Nanobody design against an ancillary SecYEG translocon subunit

The starting design is a nanobody that sits against a mostly helical surface of its target, an ancillary SecYEG translocon subunit. None of these binders has been made or tested: structures and outcomes alike are computed.

Target sequence: MSDHHFEAEEVDRLKDWWKRHGNWVSMLFALGLLSIAGWRAWGWYEDKQAQEAAEIYDRVVIASAKADLQALKQESGSLFEQYPKTAYAPLAALLSAKQHAFAGDLKTTTTLLQWVVDKGKDEGLVAVARLRLAAALLEDGKADEALTVLDAMKSAKSAESFELSRLDRRGDALISLGRKEEAVKAWEEALEKSMDDPGWKQLLQIKRDHAASSPGKTS

Starting nanobody: EVQLVESGGGLVQPGGSLRLSCAASGFTISSVSMGWFRQAPGQEREFVAWITWSRGLTYYSDSAKGRFTISRDNAKNTVYLQMNSLKPEDTGVYFCAKTDDYPFRLYPKLSWGQGTQVTVSS

Structure prediction before any mutation:
């Protein structure tokens, strides 16, 4: 006998609640759905960008394997312009910089490596770019700029992983500048790091001893 | 596959000459620093000569200076060690080595060939 009144009373309470709150509840639900849709659309856009960039990067790899600097410039340029935020852009820049260095084009090499340093988001790729940039600057006779790049690596999150290589290249820059005592110190610091390759240790010893006995290391 | 294959070793009289070759495959020699080490029986492997990739700088051990010359031929992808005025103390297995400056390596490491025997005796 009371079951019908009980059910009708609950329905009426739900209707009253909905009239008071329905508009803002519906708005919150619609905002939630729009947020999910926006999240899915952004994910799709990023996946599409990565796929398109990967196709160009495959051609960059082929051009690099052939040492075809013209194709390399064209394809890597397309990556930099169209897909600069994908991981493929800094990878293409590193690969292009390597081939231009082989060709003796140190200006293009340093420009590409500086771009990776400035735009790269992967700390490992940036650290490699800095080491390569320092080496290219040394070859171009700009050892003071190479030191600046190497000293900037000390504050990077990946600094400990590359410290041995950084100190070795720092010694190379310092000896090029005639600062032999500082070069000896840099190679001594490198020798104090843990090493699992006795050949590498011997190379550092030879560099340190050569610097200690002469003002330069040109041969 | 990265490989270093040494050749040109042999038996030679004191004062003689040998030219060692290190043929590289799976990489371009102008992209890495390379050199030579040697090991006499019961001794530690010791440095002989080194050549850098980008600057072309050469380094020699005290025992090699003035007698040995390291060079490379990029067209043949080969590194050479010209050994002149050989002495019995130069006897040992000569190994070719290269750096691995490939990105993402966490610590320095040399890659080695199999070695070639050099024997200097009368």
């Amino acid at each position: 006998m009371s079951d019908h009144h009980f059910e009708a009373e609950e329905v009426d309470r739900l209707k009253d609640w909905w009239k008071r709150h329905g508009n803002w509840v519906s708005m919150l639900f619609a905002l939630g759905l729009l947020s999910i849709a926006g999240w899915r659309a952004w994910g799709w856009y990023e996946d599409k960008q990565a796929q398109e960039a990967a196709e160009i990067y495959d051609r960059v790899v082929i051009a690099s394997a052939k040492a075809d600097l013209q194709a390399l410039k064209q394809e890597s340029g397309s990556l930099f312009e169209q897909y600069p935020k994908t991981a493929y852009a800094p990878l293409a820049a590193l690969l292009s910089a390597k081939q231009h260095a082989f060709a003796g084009d140190l200006k293009t090499t340093t420009t590409l490596l500086q771009w990776v340093v400035d735009k790269g988001k992967d700390e490992g790729l940036v650290a490699v770019a800095r080491l390569r940039l320092a080496a290219a600057l040394l070859e171009d006779g700009k050892a003071d700029e190479a030191l600046t790049v190497l000293d900037a690596m000390k504050s990077a999150k990946s600094a400990e992983s590359f410290e041995l290589s950084r100190l070795d290249r720092r010694g190379d820059a310092l000896i090029s500048l005639g600062r032999k005592e500082e070069a000896v110190k840099a190679w001594e610091e490198a020798l104090e790091k843990s090493m699992d390759d006795p050949g590498w240790k011997q190379l550092l010893q030879i560099k340190r001893d050569h610097a200690a006995s002469s003002p330069g290391k040109t041969s | 596959e990265v490989q270093l294959v040494e050749s040109g070793g042999g038996l030679v009289q004191p004062g003689g000459s040998l030219r060692l070759s290190c043929a590289a495959s799976g990489f371009t020699i102008s992209s890495v620093s390379m050199g030579w080490f040697r090991q006499a029986p019961g001794q530690e492997r010791e440095f002989v000569a080194w050549i850098t990739w980008s600057r072309g700088l050469t380094y020699y051990s005290d025992s090699a200076k003035g007698r040995f010359t390291i060079s490379r031929d990029n067209a043949k992808n080969t590194v050479y060690l010209q050994m002149n005025s050989l002495k019995p103390e130069d006897t040992g297995v000569y190994f070719c080595a290269k750096t691995d400056d490939y990105p993402f390596r966490l610590y320095p490491k040399l890659s080695w060939g199999q070695g070639t025997q050099v024997t200097v005796s009368s």

Numbering runs sequentially along each chain, with no antibody scheme. The binder's framework residues F37, R45, F47 and W112 meet the target helix spanning G199 to I206. From CDR2, W50 and Y59 join that patch, while R55 reaches target E139. In CDR3, D101 forms a salt bridge with target R169, P103 and F104 rest on target V128 and L125, and T99, P108 and L110 gather around target W200. Each step changes the running best, initially this design.

1. S54A in the binder is expected to leave affinity for the target about the same. Serine at this CDR2 position only grazes target E139, as does alanine, so the hydroxyl seems to contribute little. Binder L106 picks up a contact with target F162, but the starting design remains the running best.

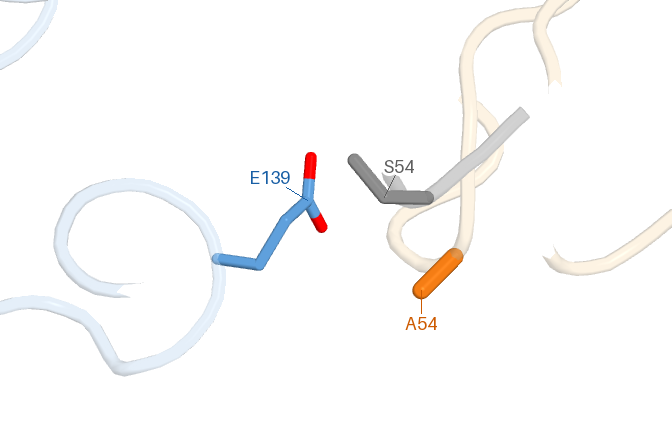
S54A beside target E139, with the old side chain gray, the new one orange and the target blue. In every panel, a dashed line is a polar contact in that particular model; some don't hold up in repeat predictions, and the text doesn't count them.

2. For the S54E/L110D variant, the predicted strength of binding shrinks sharply. In CDR3, L110 lies against target G199 and W200 and makes a backbone hydrogen bond to D197. The variant has no reliable placement. Both new carboxylates could meet repulsion, E54 from target E139 and D110 from target D197, but their effects cannot be separated. Neither is kept.

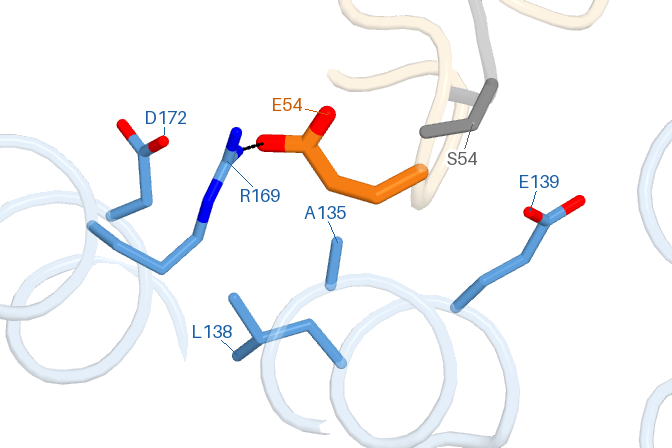
S54E with target A135, L138, E139, R169 and D172.

3. The binder bearing L110N is predicted to stick to the target far worse than the running best. Again the binder cannot be placed with confidence, this time after a single uncharged replacement. Asparagine is close to leucine in size but polar, which suggests that target G199 and W200 need a hydrophobic partner. Leucine stays.

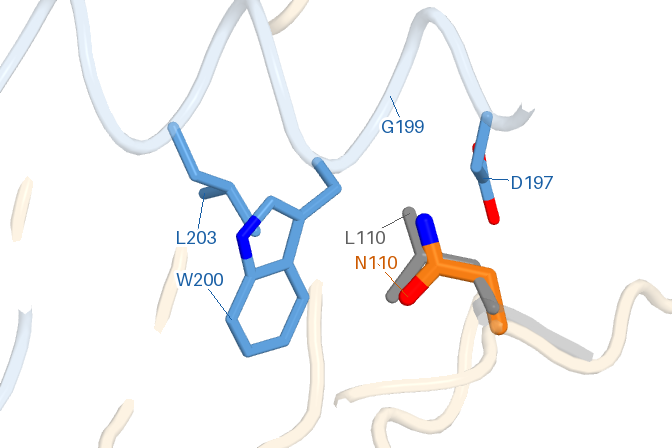
L110N laid onto the earlier pose, with target D197, G199, W200 and L203.

4. The F104Y variant shows reduced binding to the target in the prediction. F104, in CDR3, leans on target L125, and tyrosine adds only a hydroxyl. That polar group may be awkward beside a leucine, though the variant's position is too uncertain to tell. The replacement is dropped.

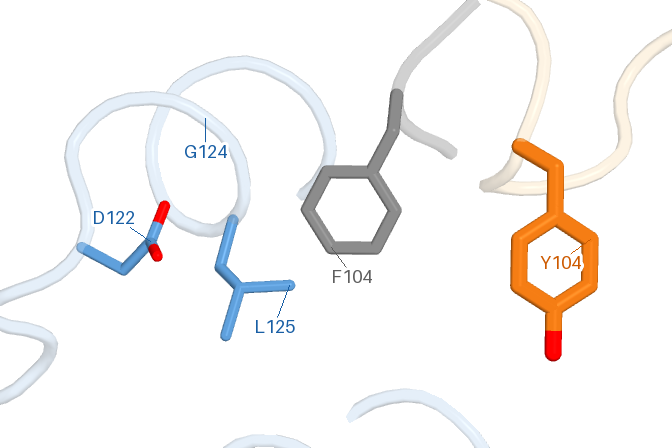
F104Y laid onto the earlier pose, with target D122, G124 and L125.

5. If you make F104N/K109N in this binder, predicted binding to the target goes down. CDR3 gives up the ring that touches target L125 and a positive charge at the fringe of target D197. Either loss could matter, and no dependable pose emerges to show what the asparagines do. The running best is unchanged.

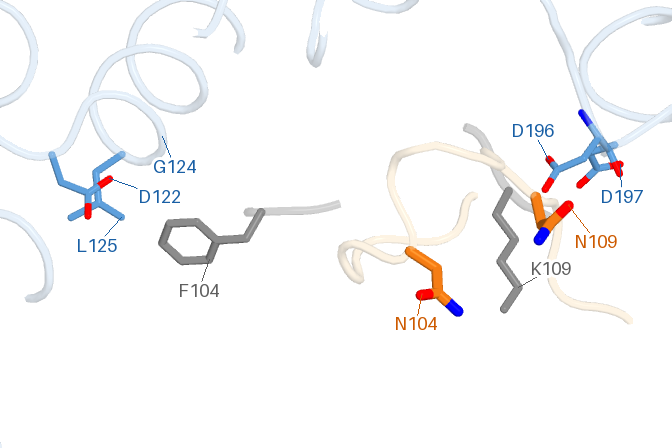
F104N/K109N laid onto the earlier pose, with target L125, D196 and D197.

6. It seems from the modelling that the W53G variant binds the target more strongly than the running best. Neither residue at this CDR2 position holds a consistent target contact, so the contacts do not explain the gain. Removing a bulky ring might let the loop settle more comfortably. W53G is carried forward.

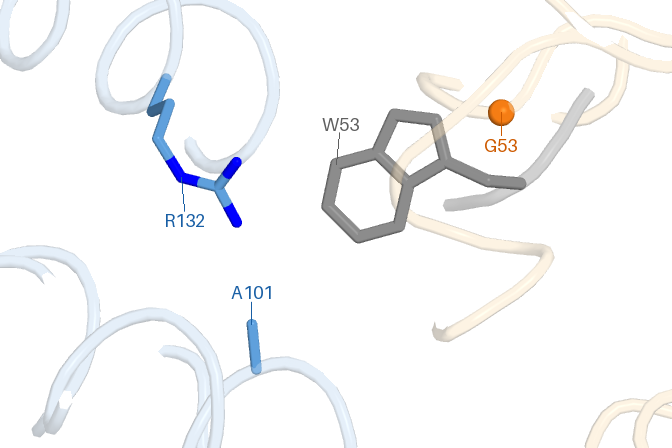
W53G with target A101 and R132.

7. S31T/T99N in the binder is expected to raise affinity for the target. In CDR1, S31 has no stable partner, whereas threonine, with its extra methyl, meets target L106. Nearby, binder T28 trades packing on target F102 for a backbone-to-backbone hydrogen bond with it, and both touches and hydrogen-bonds to target A103. In CDR3, N99 has less contact with target W200 than T99 does. A better-seated CDR1 is a plausible explanation, though neither replacement is tested alone. Both are kept.

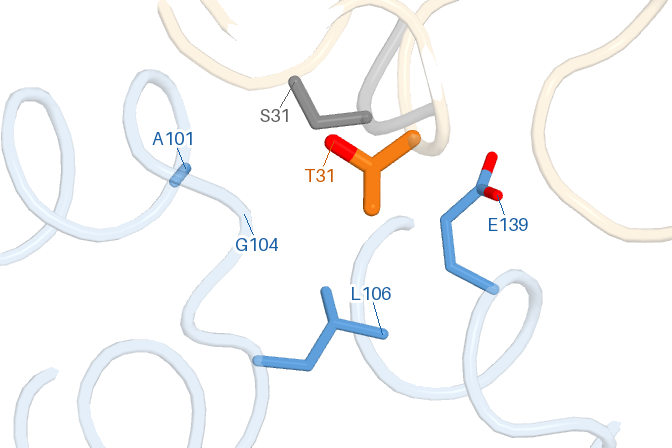
S31T with target A101, G104, L106 and E139, the old binder laid onto the new pose.

8. For the G53W/Y102G/P103Y variant, the computed strength of binding shrinks. The restored W53 finds no lasting contact. Binder position 102 exchanges packing on target A135 for a backbone hydrogen bond to R169, while position 103 loses its backbone bond to target R132 and spreads its new ring over A101, T109, L113 and R132. Meanwhile, binder T28 loses hydrogen bonds to target F102 and A103. The added packing may come at CDR1's expense, and all three replacements are discarded.

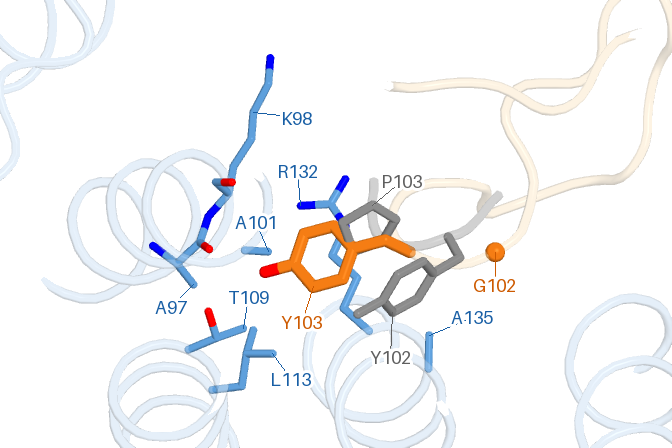
P103Y and Y102G with target A101, T109, L113, R132 and A135.

9. The binder bearing Y102W/L106T/Y107P is predicted to stick to the target better than the running best. Where binder Y102 touches target A135, tryptophan lies across target A97, K98, A101, F102, L113 and R132. Binder T106 gives up leucine's contacts with target V128, F162 and S165, and P107, like the tyrosine before it, only skims the surface. The broad indole could help, as could proline stiffening CDR3, but the credit cannot be divided. All three enter the running best.

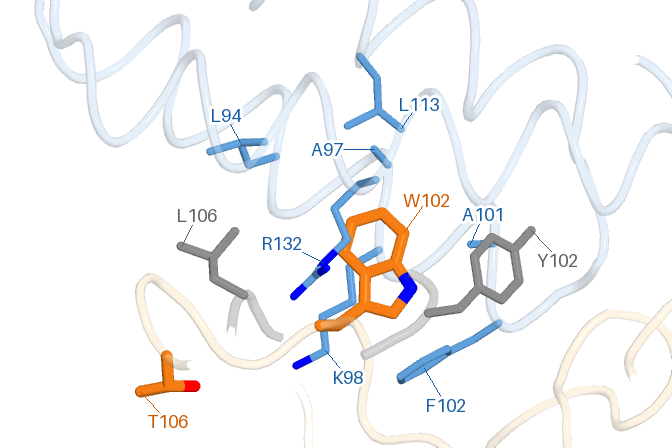
Y102W and L106T with target K98, A101, F102 and R132, the old binder laid onto the new pose.

10. The L110A variant shows greatly reduced binding in the prediction. Alanine retains neither the packing on target G199 and W200 nor the backbone hydrogen bond to D197. The binder shifts, and its R45 loses the bond to target Q202. Being nonpolar is apparently not enough at position 110: leucine's reach seems to hold the surrounding interface in place, and leucine is retained.

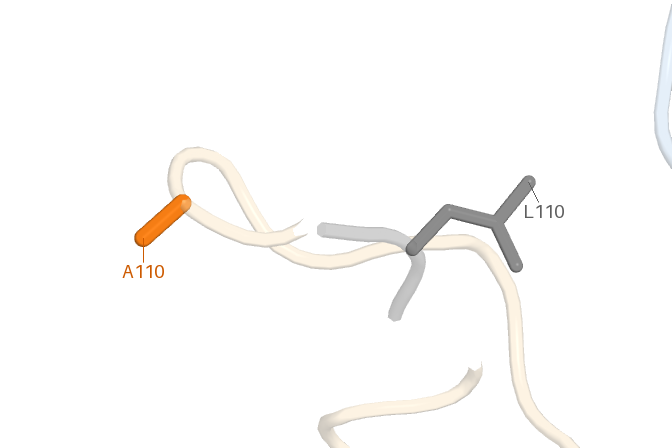
L110A, with the old binder laid onto the new pose and no target residue close enough to draw.

11. If you make W102Y/R105F in this binder, predicted binding goes down steeply. Tyrosine merely brushes target K98 and R132, in place of tryptophan's broad contact, and binder D101 loses its salt bridge to target R169. Neither arginine nor phenylalanine at binder position 105 engages the target steadily, but exchanging a charge for a hydrophobic ring could reshape CDR3. This step cannot tell the two effects apart, and the pair is dropped.

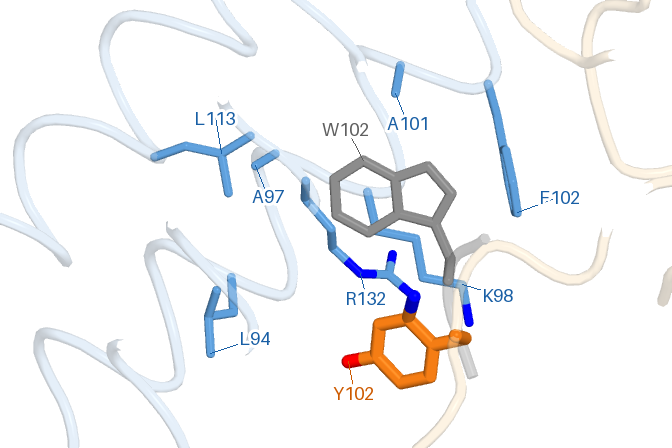
W102Y with target K98, A101, F102, L113 and R132.

12. It seems that the T28P/T106N variant, as modelled, binds more strongly than the running best. Proline has no backbone NH or hydroxyl, and P28 replaces threonine's hydrogen bonds to target F102 with packing against it. Unlike the disengaged T106, binder N106 hydrogen-bonds to the backbone of target S161 and touches F162. Binder F104 also gains target L131 and F162 as partners. Improved packing in either loop could be responsible, and both replacements are carried forward.

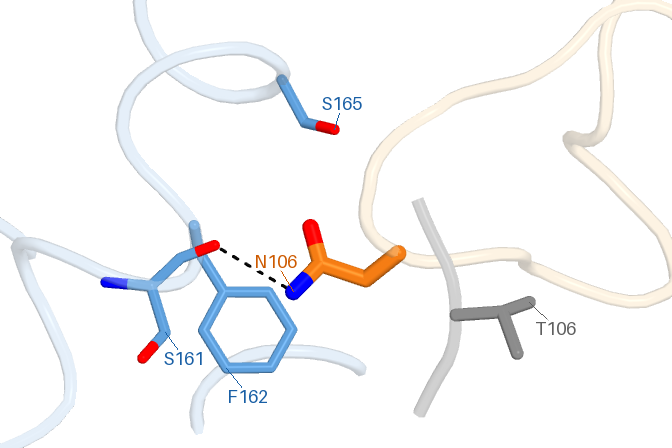
T106N with target S161, F162 and S165.

13. W102Y in the binder is expected to raise affinity for the target. Tyrosine keeps the contacts with target K98 and R132 but releases A101 and F102. Binder P28 now reaches target A101, and T31 settles on target A135 and A136, although N106 loses its bond to target S161. The smaller ring may leave room for CDR1. This casts suspicion on R105F in step 11, with the caveat that positions 28 and 106 have changed since then. Tyrosine is kept.

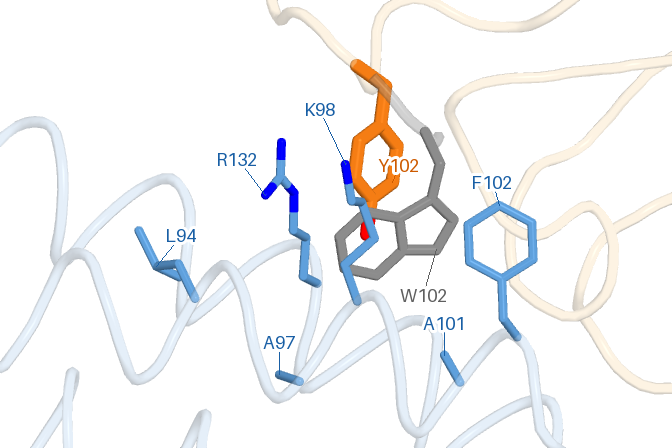
W102Y with target L94, A97, K98, A101, F102 and R132.

14. For the T31Y/L110E variant, the predicted strength of binding shrinks a great deal. Y31 adds target A101 and E139 to threonine's contacts, but E110 lets go of target D197, G199 and W200, and the binder moves. The earlier results at position 110 make glutamate the likelier cause, especially near an aspartate, though a cost from Y31 cannot be excluded. Neither is adopted.

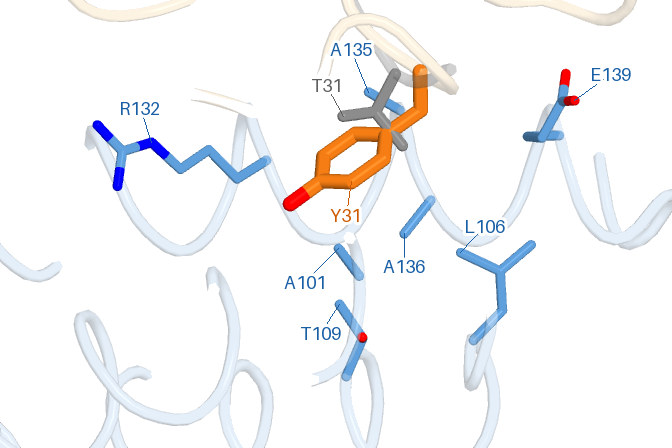
T31Y with target A101, A135, A136 and E139.

15. The binder bearing S30Y/L110Y is predicted to stick to the target far worse than the running best. S30 in CDR1 makes only glancing contact with target A101 and E139, and the variant yields no trustworthy pose. Tyrosine may be the wrong shape for leucine's place against target G199 and W200, or it may crowd the interface at position 30. The running best stands.

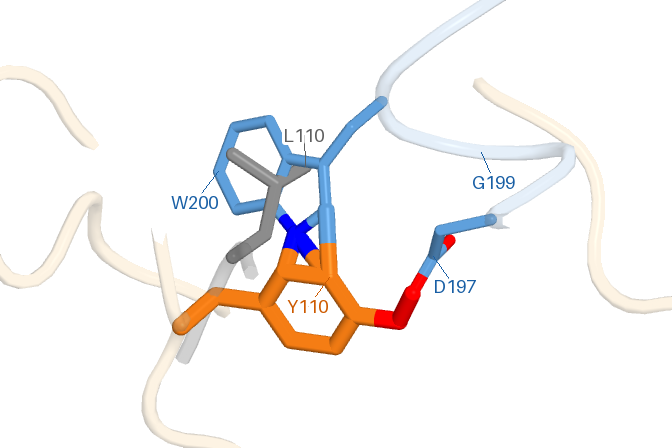
L110Y with target D197, G199 and W200.

16. The P28T/D100N variant shows much weaker computed binding. T28 recovers its hydrogen bonds to target F102, but N100 in CDR3 loses aspartate's hydrogen bond to target S165 and its contact with W200. The pose changes, and binder T31 leaves target A135 and A136. Since earlier running bests tolerate T28, losing the carboxylate, a strong hydrogen-bond acceptor, is the more likely problem, though it is not isolated. Both replacements are set aside.

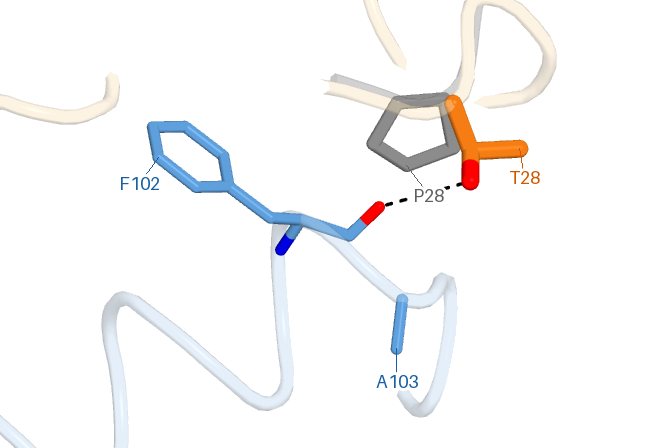
P28T with target F102 and A103, the old binder laid onto the new pose.

17. If you make T52D/Y59E in this binder, predicted binding goes down sharply. In CDR2, T52 sits at the edge of target D172 and K207, and aspartate puts a like charge close to D172. E59 still touches target I206 and H210, even hydrogen-bonding to the histidine, but loses tyrosine's contact with K207. Repulsion and the missing aromatic surface may both contribute, and neither replacement is kept.

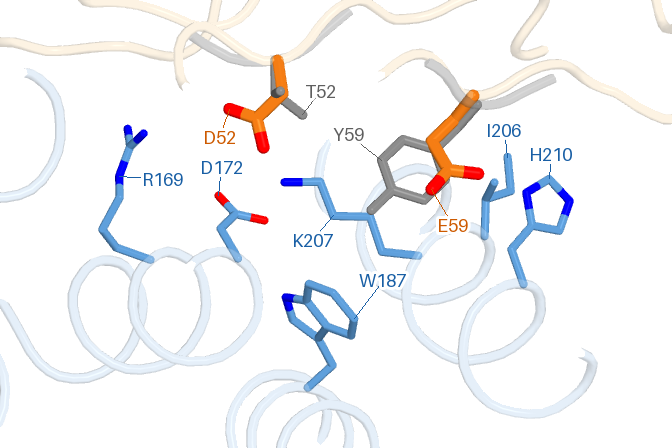
Y59E and T52D with target D172, I206, K207 and H210.

The best design overall comes from step 13 and is predicted to bind far better than the start, with a confidently modelled interface. It carries T28P/S31T/W53G/T99N/L106N/Y107P, with position 102 back at its original tyrosine.

Final sequence: EVQLVESGGGLVQPGGSLRLSCAASGFPISTVSMGWFRQAPGQEREFVAWITGSRGLTYYSDSAKGRFTISRDNAKNTVYLQMNSLKPEDTGVYFCAKNDDYPFRNPPKLSWGQGTQVTVSS

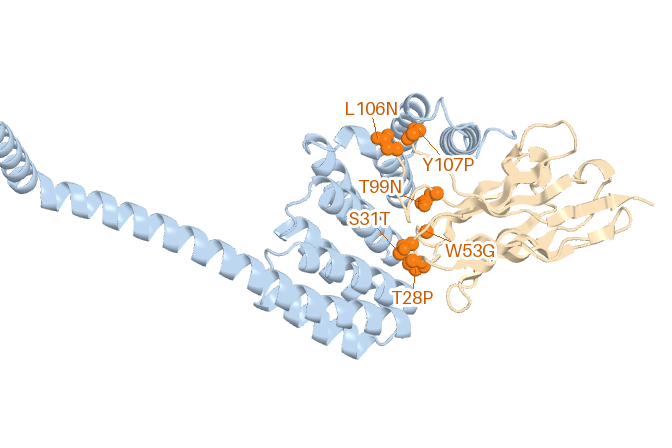
The final complex, with the target pale blue, the binder pale orange and side chains that differ from the start as orange spheres.

For this target, the predictions most clearly favor leucine at binder position 110, covering target G199 and W200 while its backbone bonds to D197. Binder F37, R45, F47, W50 and Y59 line the same target helix through to H210, mostly with aromatic rings, though only Y59 is varied here. In CDR3, the favored design has aspartates at 100 and 101, the first bonding to target S165 and the second pairing with target R132 and R169. It places Y102 against target K98 and R132, and F104 on the hydrophobic patch of target V128, L131 and F162.

Elsewhere, the predictions favor compact residues: glycine at binder position 53 and, on the evidence of combined replacements, proline at 28 against target A101 and F102 and threonine at 31 against target A135 and A136. Binder arginines R55 and R72 engage target E139.

The predictions argue against a smaller or polar residue at binder position 110, and against adding a hydroxyl to F104. Less certainly, because the replacements come in pairs, they disfavor acids or tyrosine at 110, neutralizing D100, phenylalanine at 105, and new acids in CDR2, which faces target E139 and D172.